Interviewer: The target is a response regulator receiver domain-containing protein from Acidimicrobiaceae: MIVSDSTETRAEIASHLSLIEVQIIEVASGKDVRSYVERHEPDLVISDMQVGSMGGYAIVMDLRLEESGGRQGHTPVLLLLDRRADVFLARRCRAEGYLVKPISGIRLRKAVAALLEGRTFEDSAFRPIETSAR

The starting nanobody, numbered sequentially, is: QVQLAESGGGLVQAGGSLRLSCAASGRTSRILKMGWFRQAPGKERDFVAGIYLKTGRTYYADSVKGRFTITRDNYKNTLYLQMDSLKPEDTAVYYCKGLESYSLNLRFGNVWGQGTLVTVSS

Predicted starting complex, target first:
């Protein structure tokens, strides 16, 4: 599932995924994500952090509440970040992965494969420094 | 094609235990994750537990956390659900589900078993 209010972003992501065999569902508004997940049971959600009505942070929180209540299975989320500063938000909401724009097709496909296998994916160029200085 | 077959359902008293099995068989394919769902009479199908086969990462509905354990046997392509401290509200048909990655540019797909009945008496 691809969540973005930008037709251009959805088309770009779909183009990068055309090299692998996946079913694509496009959603233009964050408010619609829960109903689409209930109806279609996607194995992965790819969302802009900035999407109309309900941002990517809130989408992750909403899907985890639905999972906790048994209404849905676990749905991994890959967040698409406009800025490096949003990395801390992506980690705080415990999204399974993030990529910082511009999105490369190679990084996107690696992230999708990792998340479909139950792994996490952090964009290596933007990983936070968690210990000593480098 | 992959086929899933559940077994191990039956009648058990409240507070009892049961172990469900889900055997995967058929043509070679790559199953990415497996899970258990249940459907009580007149209700929608609910998620119970899931596991990613490559990482072993597990997740559970809150209603079964601490009572149910999902595990797998990699040799036999068999998924287990150990159900402890069973309650009457656990009474349902239990279904095994798999996410399959098809070879040769096939798309990802879901496969379901036929279900096994679990009845928990008070």
């Amino acid at each position: 599932m691809i969540v973005s209010d930008s037709t251009e972003t959805r088309a770009e992501i779909a183009s990068h995924l055309s090299l692998i065999e996946v079913q694509i569902i496009e959603v233009a508004s964050g408010k619609d994500v829960r109903s689409y997940v209930e109806r279609h049971e996607p194995d992965l959600v790819i969302s802009d952090m900035q999407v109309g009505s309900m941002g990517g942070y809130a989408i992750v929180m909403d899907l985890r509440l639905e999972e906790s209540g048994g209404r849905q299975g676990h749905t991994p989320v890959l967040l698409l970040l406009d800025r490096r500063a949003d990395v801390f938000l992506a980690r705080r909401c415990r999204a399974e992965g993030y990529l910082v724009k511009p999105i490369s097709g190679i990084r996107l496909r690696k992230a999708v494969a990792a998340l479909l296998e139950g792994r996490t994916f952090e964009d290596s160029a933007f990983r936070p420094i968690e210990t000593s200085a480098r | 094609q992959v086929q899933l077959a559940e077994s191990g359902g039956g009648l058990v008293q409240a507070g009892g235990s049961l172990r469900l099995s889900c055997a995967a068989s058929g043509r070679t394919s790559r199953i990415l994750k497996m899970g258990w769902f249940r459907q009580a009479p007149g209700k929608e199908r609910d998620f119970v537990a899931g596991i990613y086969l490559k990482t072993g990462r597990t997740y559970y509905a809150d209603s079964v956390k601490g009572r149910f354990t999902i595990t797998r046997d990699n040799y036999k392509n068999t998924l287990y659900l150990q159900m402890d401290s069973l309650k009457p509200e656990d009474t349902a048909v239990y279904y095994c589900k798999g996410l399959e990655s098809y070879s040769l540019n096939l798309r990802f797909g879901n496969v379901w078993g036929q279900g096994t009945l679990v009845t928990v008496s008070s």

Designer: All structures and binding effects here, however plausible, are computed and not measured.

Interviewer: What does Y52L do in the nanobody's CDR2?

Designer: It is predicted to be deleterious. Y52 rests against the target's E117 and G118, whereas the leucine variant has no reliable pose. Leucine may be unable to cover that surface as the ring does.

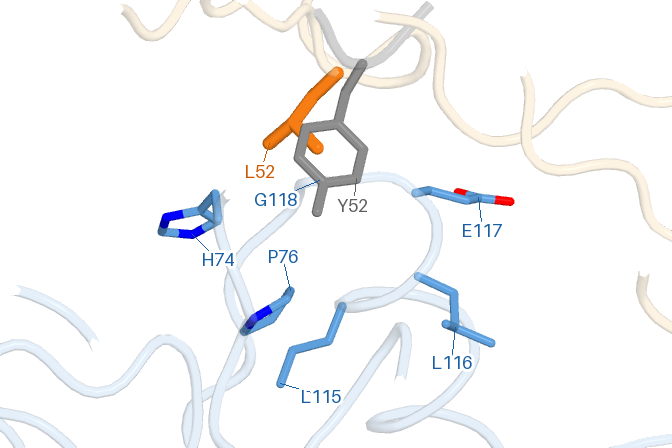
Y52L, laid onto the earlier pose near target residues L116, E117 and G118, with the old side chain gray, the new orange and the target's residues blue. Dashes in these pictures mark polar contacts in a single prediction; the text follows the consensus of the predictions, so the two can differ.

Interviewer: And N110F, in CDR3?

Designer: That is expected to hurt. N110 only grazes the target's D43, and with phenylalanine the complex cannot be placed confidently. A nonpolar ring is probably a poor neighbor for a carboxylate.

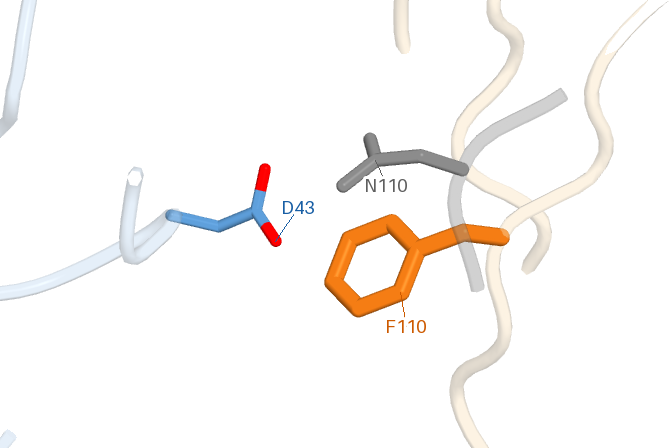
N110F beside the target's D43.

Interviewer: What about N110H?

Designer: Predicted affinity increases greatly. Histidine turns the faint contact with D43 into a hydrogen bond, plausibly because its ring holds a donor within reach of the acid. The binder's K54 also gains contact with the target's R119. This variant becomes the baseline.

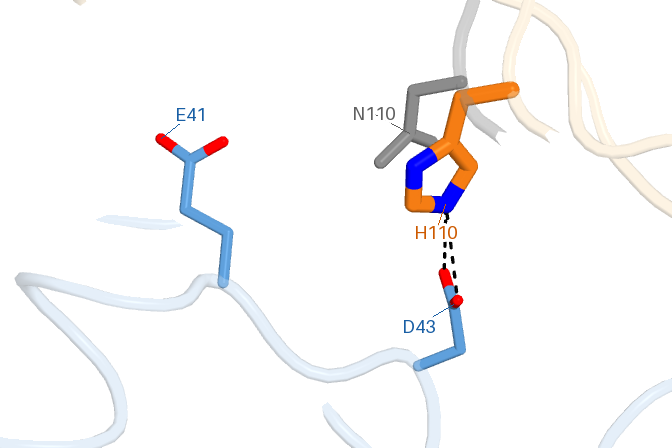
N110H with the target's E41 and D43.

Interviewer: How does Y52I fare on that baseline?

Designer: It is predicted to bind much worse. Tyrosine now lies against the target's L116, E117 and G118, while isoleucine yields no trustworthy pose. Hydrophobicity alone seems insufficient here.

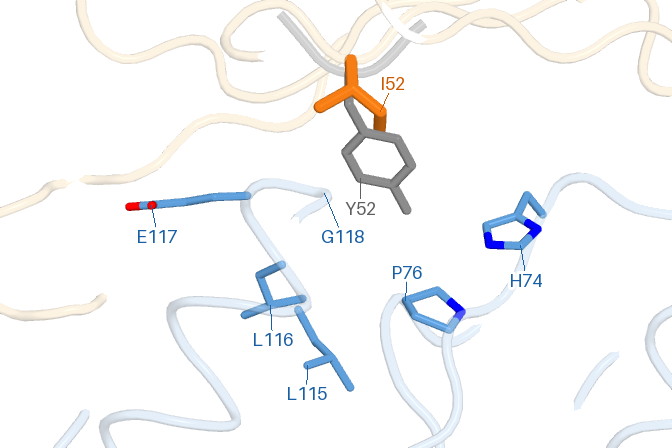
Y52I near the target's L116, E117 and G118.

Interviewer: And the polar edit Y52N?

Designer: It is predicted to diminish binding sharply. Again no dependable pose replaces tyrosine's packing. Asparagine can form hydrogen bonds, but it lacks the ring's reach and breadth, which may be what matters.

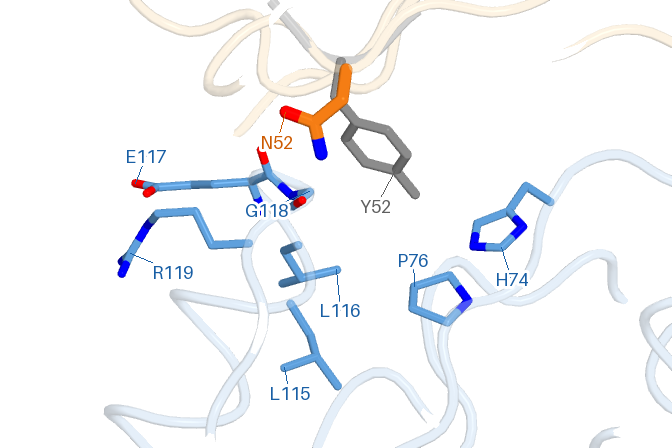
Y52N, laid onto the earlier pose near the target's L116 to R119.

Interviewer: What happens with F108Y in CDR3?

Designer: That is predicted to be beneficial, and it joins N110H in the baseline. Both rings sit against the target's V22 and L116, a nonpolar patch suited to an aromatic side chain. The unchanged contacts don't explain why the hydroxyl helps.

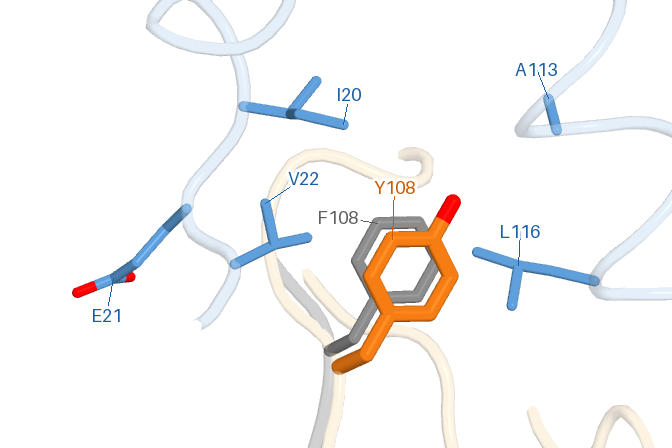
F108Y with the target's I20, V22 and L116.

Interviewer: What about L106P, in the same loop?

Designer: Predicted affinity decreases steeply. L106 makes a backbone-to-backbone hydrogen bond with the target's E21, while proline only skims I20, E21 and V22. The pose shifts, and the binder's L32 loses contact with the target's L116 and E117. Proline has no amide hydrogen and restricts the backbone, either of which could disrupt the pairing.

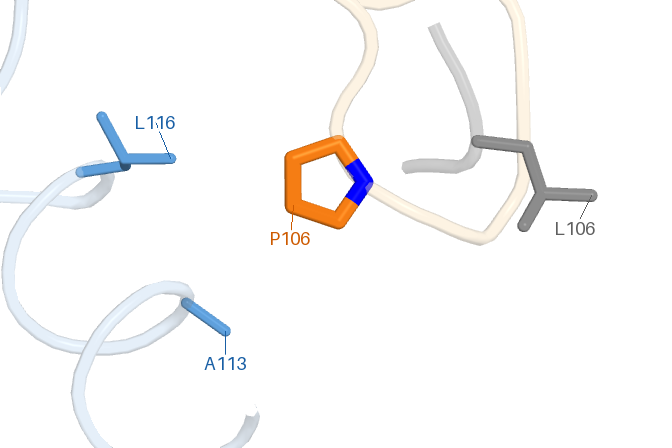
L106P, with the old binder laid onto the new pose, near the target's A113 and L116.

Interviewer: And R107G, next door?

Designer: It is predicted to be neutral, so the baseline stays. Arginine lies against the target's E21 and forms a salt bridge with it, whereas glycine hardly reaches it. The binder's K54 and T55 also lose contact with the target's E117 and G118, respectively. The bridge apparently adds little, perhaps because water competes for both charges.

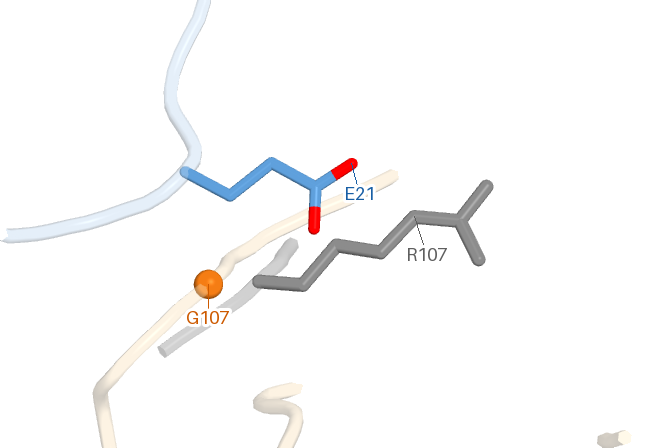
R107G beside the target's E21.

Interviewer: What does the charge reversal R57E do in CDR2?

Designer: Predicted affinity is essentially unchanged. Arginine merely brushes the target's G118 and T120, and glutamate brushes only G118, while T55 loses its G118 contact. Neither side chain engages much, which may be why the charge makes little difference.

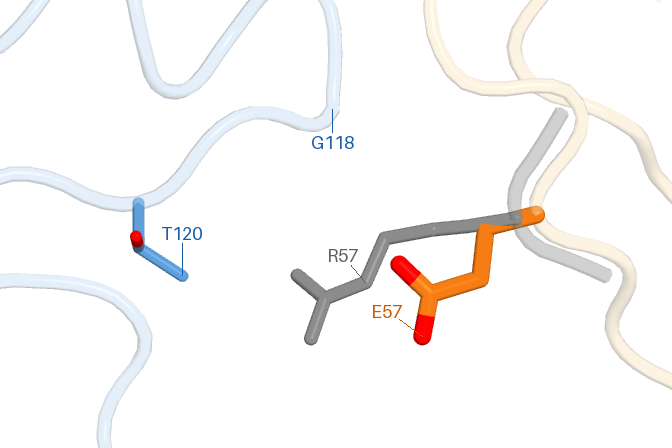
R57E near the target's G118 and T120.

Interviewer: How about Y52V?

Designer: That is expected to hurt badly. Tyrosine's packing on E117 and G118 gives way to an uncertain pose. Leucine, isoleucine, asparagine and valine are all smaller and nonaromatic, suggesting that this spot needs a large, flat side chain.

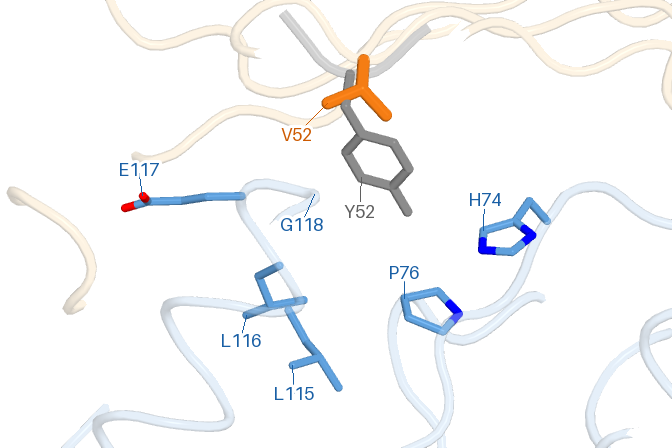
Y52V near the target's L116, E117 and G118.

Interviewer: What about R107F?

Designer: It is predicted to bind about as well as the baseline. Phenylalanine keeps the packing against E21 but cannot form the salt bridge, another sign that the charge is dispensable.

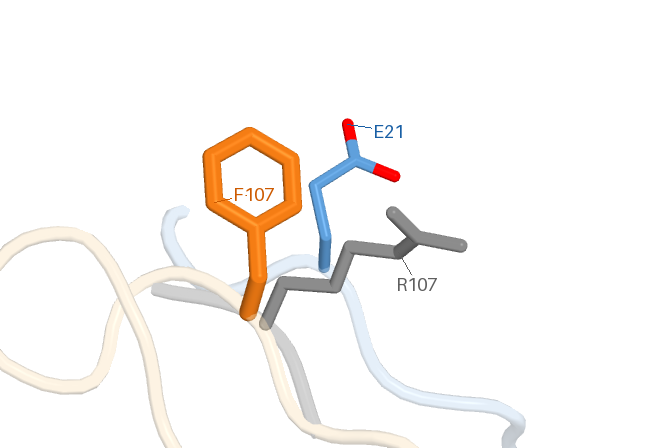
R107F beside the target's E21.

Interviewer: And T55E in CDR2?

Designer: It is expected neither to help nor to hurt, and is not kept. Threonine contacts the target's G118 and R119, and glutamate only R119. An acid might seem a natural partner for that arginine, but no salt bridge appears, and the neighboring K54 loses its packing on E117 and R119.

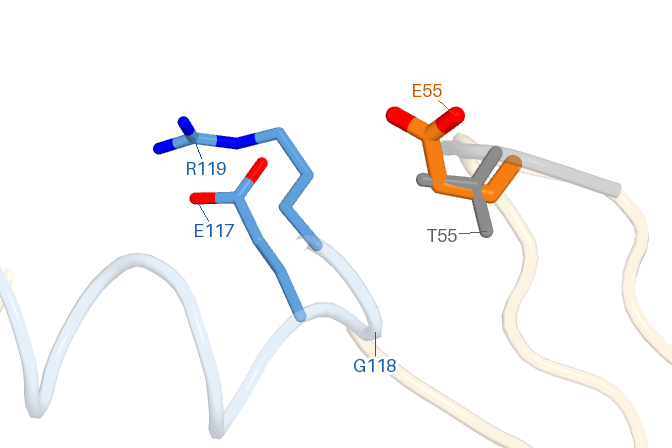
T55E with the target's E117, G118 and R119.

Interviewer: What does H110F do?

Designer: It is predicted to be strongly deleterious. Histidine both touches and hydrogen bonds to D43. Phenylalanine does neither, only grazing the target's Q23, and T55 loses its G118 contact. Since both side chains are rings, histidine's advantage probably lies in its polar nitrogens.

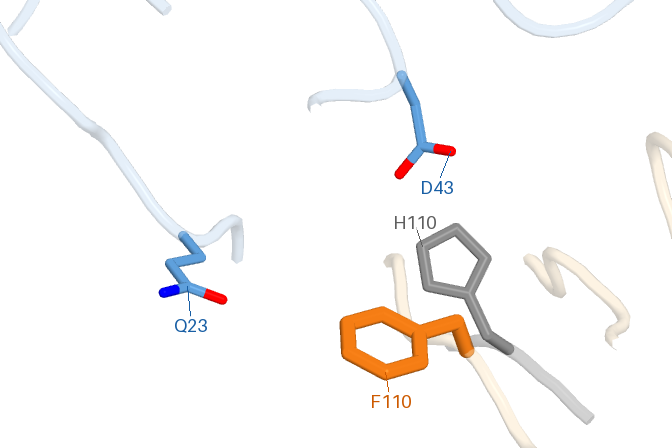
H110F with the target's Q23 and D43.

Interviewer: How does L32A in CDR1 fare?

Designer: Predicted affinity decreases markedly. Leucine nestles against L116 and E117 at the end of a target helix, while alanine scarcely reaches L116. The contact between T55 and G118 goes too. The shorter side chain likely leaves nonpolar surface uncovered.

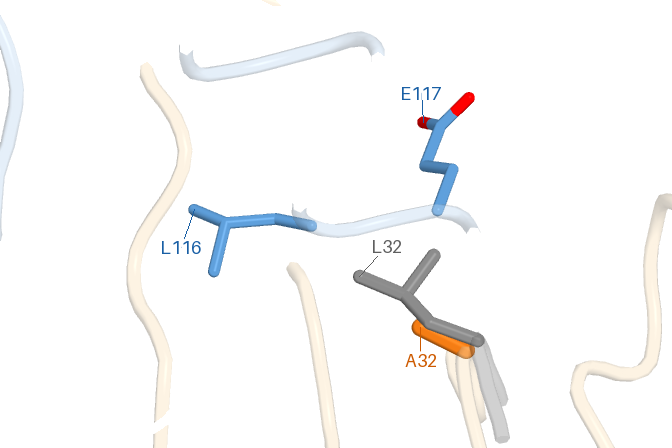
L32A beside the target's L116 and E117.

Interviewer: What about R57K?

Designer: That is predicted to boost binding, and it enters the baseline. Where arginine lightly touches G118 and T120, lysine donates a hydrogen bond to the backbone of G118. The charge is the same, so the gain probably comes from how well the amine is placed.

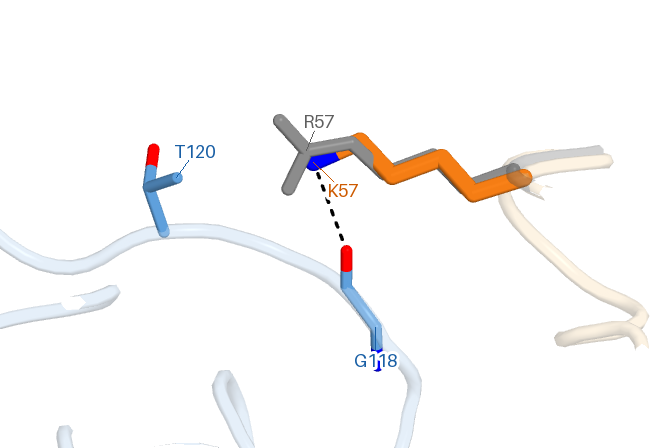
R57K with the target's G118 and T120.

Interviewer: And L106P on this baseline?

Designer: It is predicted to bind worse. The backbone hydrogen bond to E21 again disappears, leaving faint contacts with E21 and Q23. The binder also loses R30's salt bridge to E117, L32's packing on E117 and K54's on R119. Disturbing this backbone seems to loosen the other loops as well.

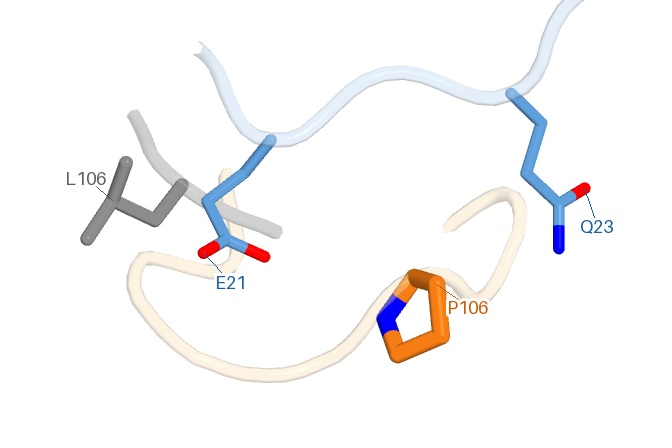
L106P, with the old binder laid onto the new pose, near the target's E21 and Q23.

Interviewer: What does R107K do?

Designer: It is predicted to be neutral and is not adopted. Arginine in this baseline simply rests against E21, and lysine does the same. As with glycine and phenylalanine, the side chain seems to matter little.

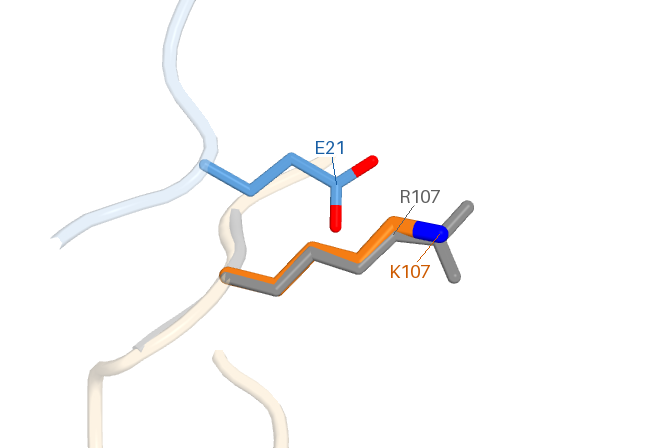
R107K beside the target's E21.

Interviewer: Which design is best overall?

Designer: The one carrying R57K+F108Y+N110H. It is predicted to bind far better than the start, with a confidently modelled interface: QVQLAESGGGLVQAGGSLRLSCAASGRTSRILKMGWFRQAPGKERDFVAGIYLKTGKTYYADSVKGRFTITRDNYKNTLYLQMDSLKPEDTAVYYCKGLESYSLNLRYGHVWGQGTLVTVSS

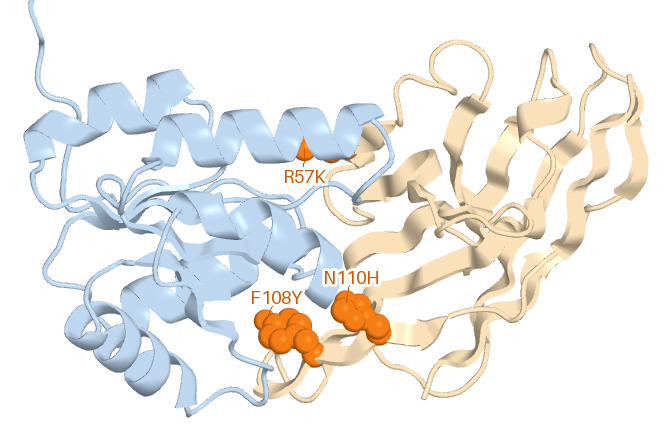
The whole final complex, with the target pale blue, the binder pale orange and the side chains that differ from the start as orange spheres.

Interviewer: So what does this target want from a binder?

Designer: The predictions favor close packing around the target's L116 to G118. That means tyrosine at binder position 52, a substantial nonpolar side chain such as leucine at 32, and tyrosine over phenylalanine at 108, which also covers the target's I20 and V22.

They also favor well-placed hydrogen bonds: histidine at 110 to the target's D43, which gives the largest predicted gain, lysine at 57 to the backbone of G118, and the backbone at 106 to that of E21.

The model includes further contacts that no edit tests directly. The binder's R30 forms a salt bridge with E117, K33 with D43, and R45 and K97 with E41. Its framework residues F47 and D62 make backbone hydrogen bonds to G70 and S68.

Binder position 107 tolerates varied side chains, and glutamate at 55 brings no predicted benefit. The predictions argue against smaller nonaromatic residues at 52, alanine at 32, proline at 106 and phenylalanine at 110.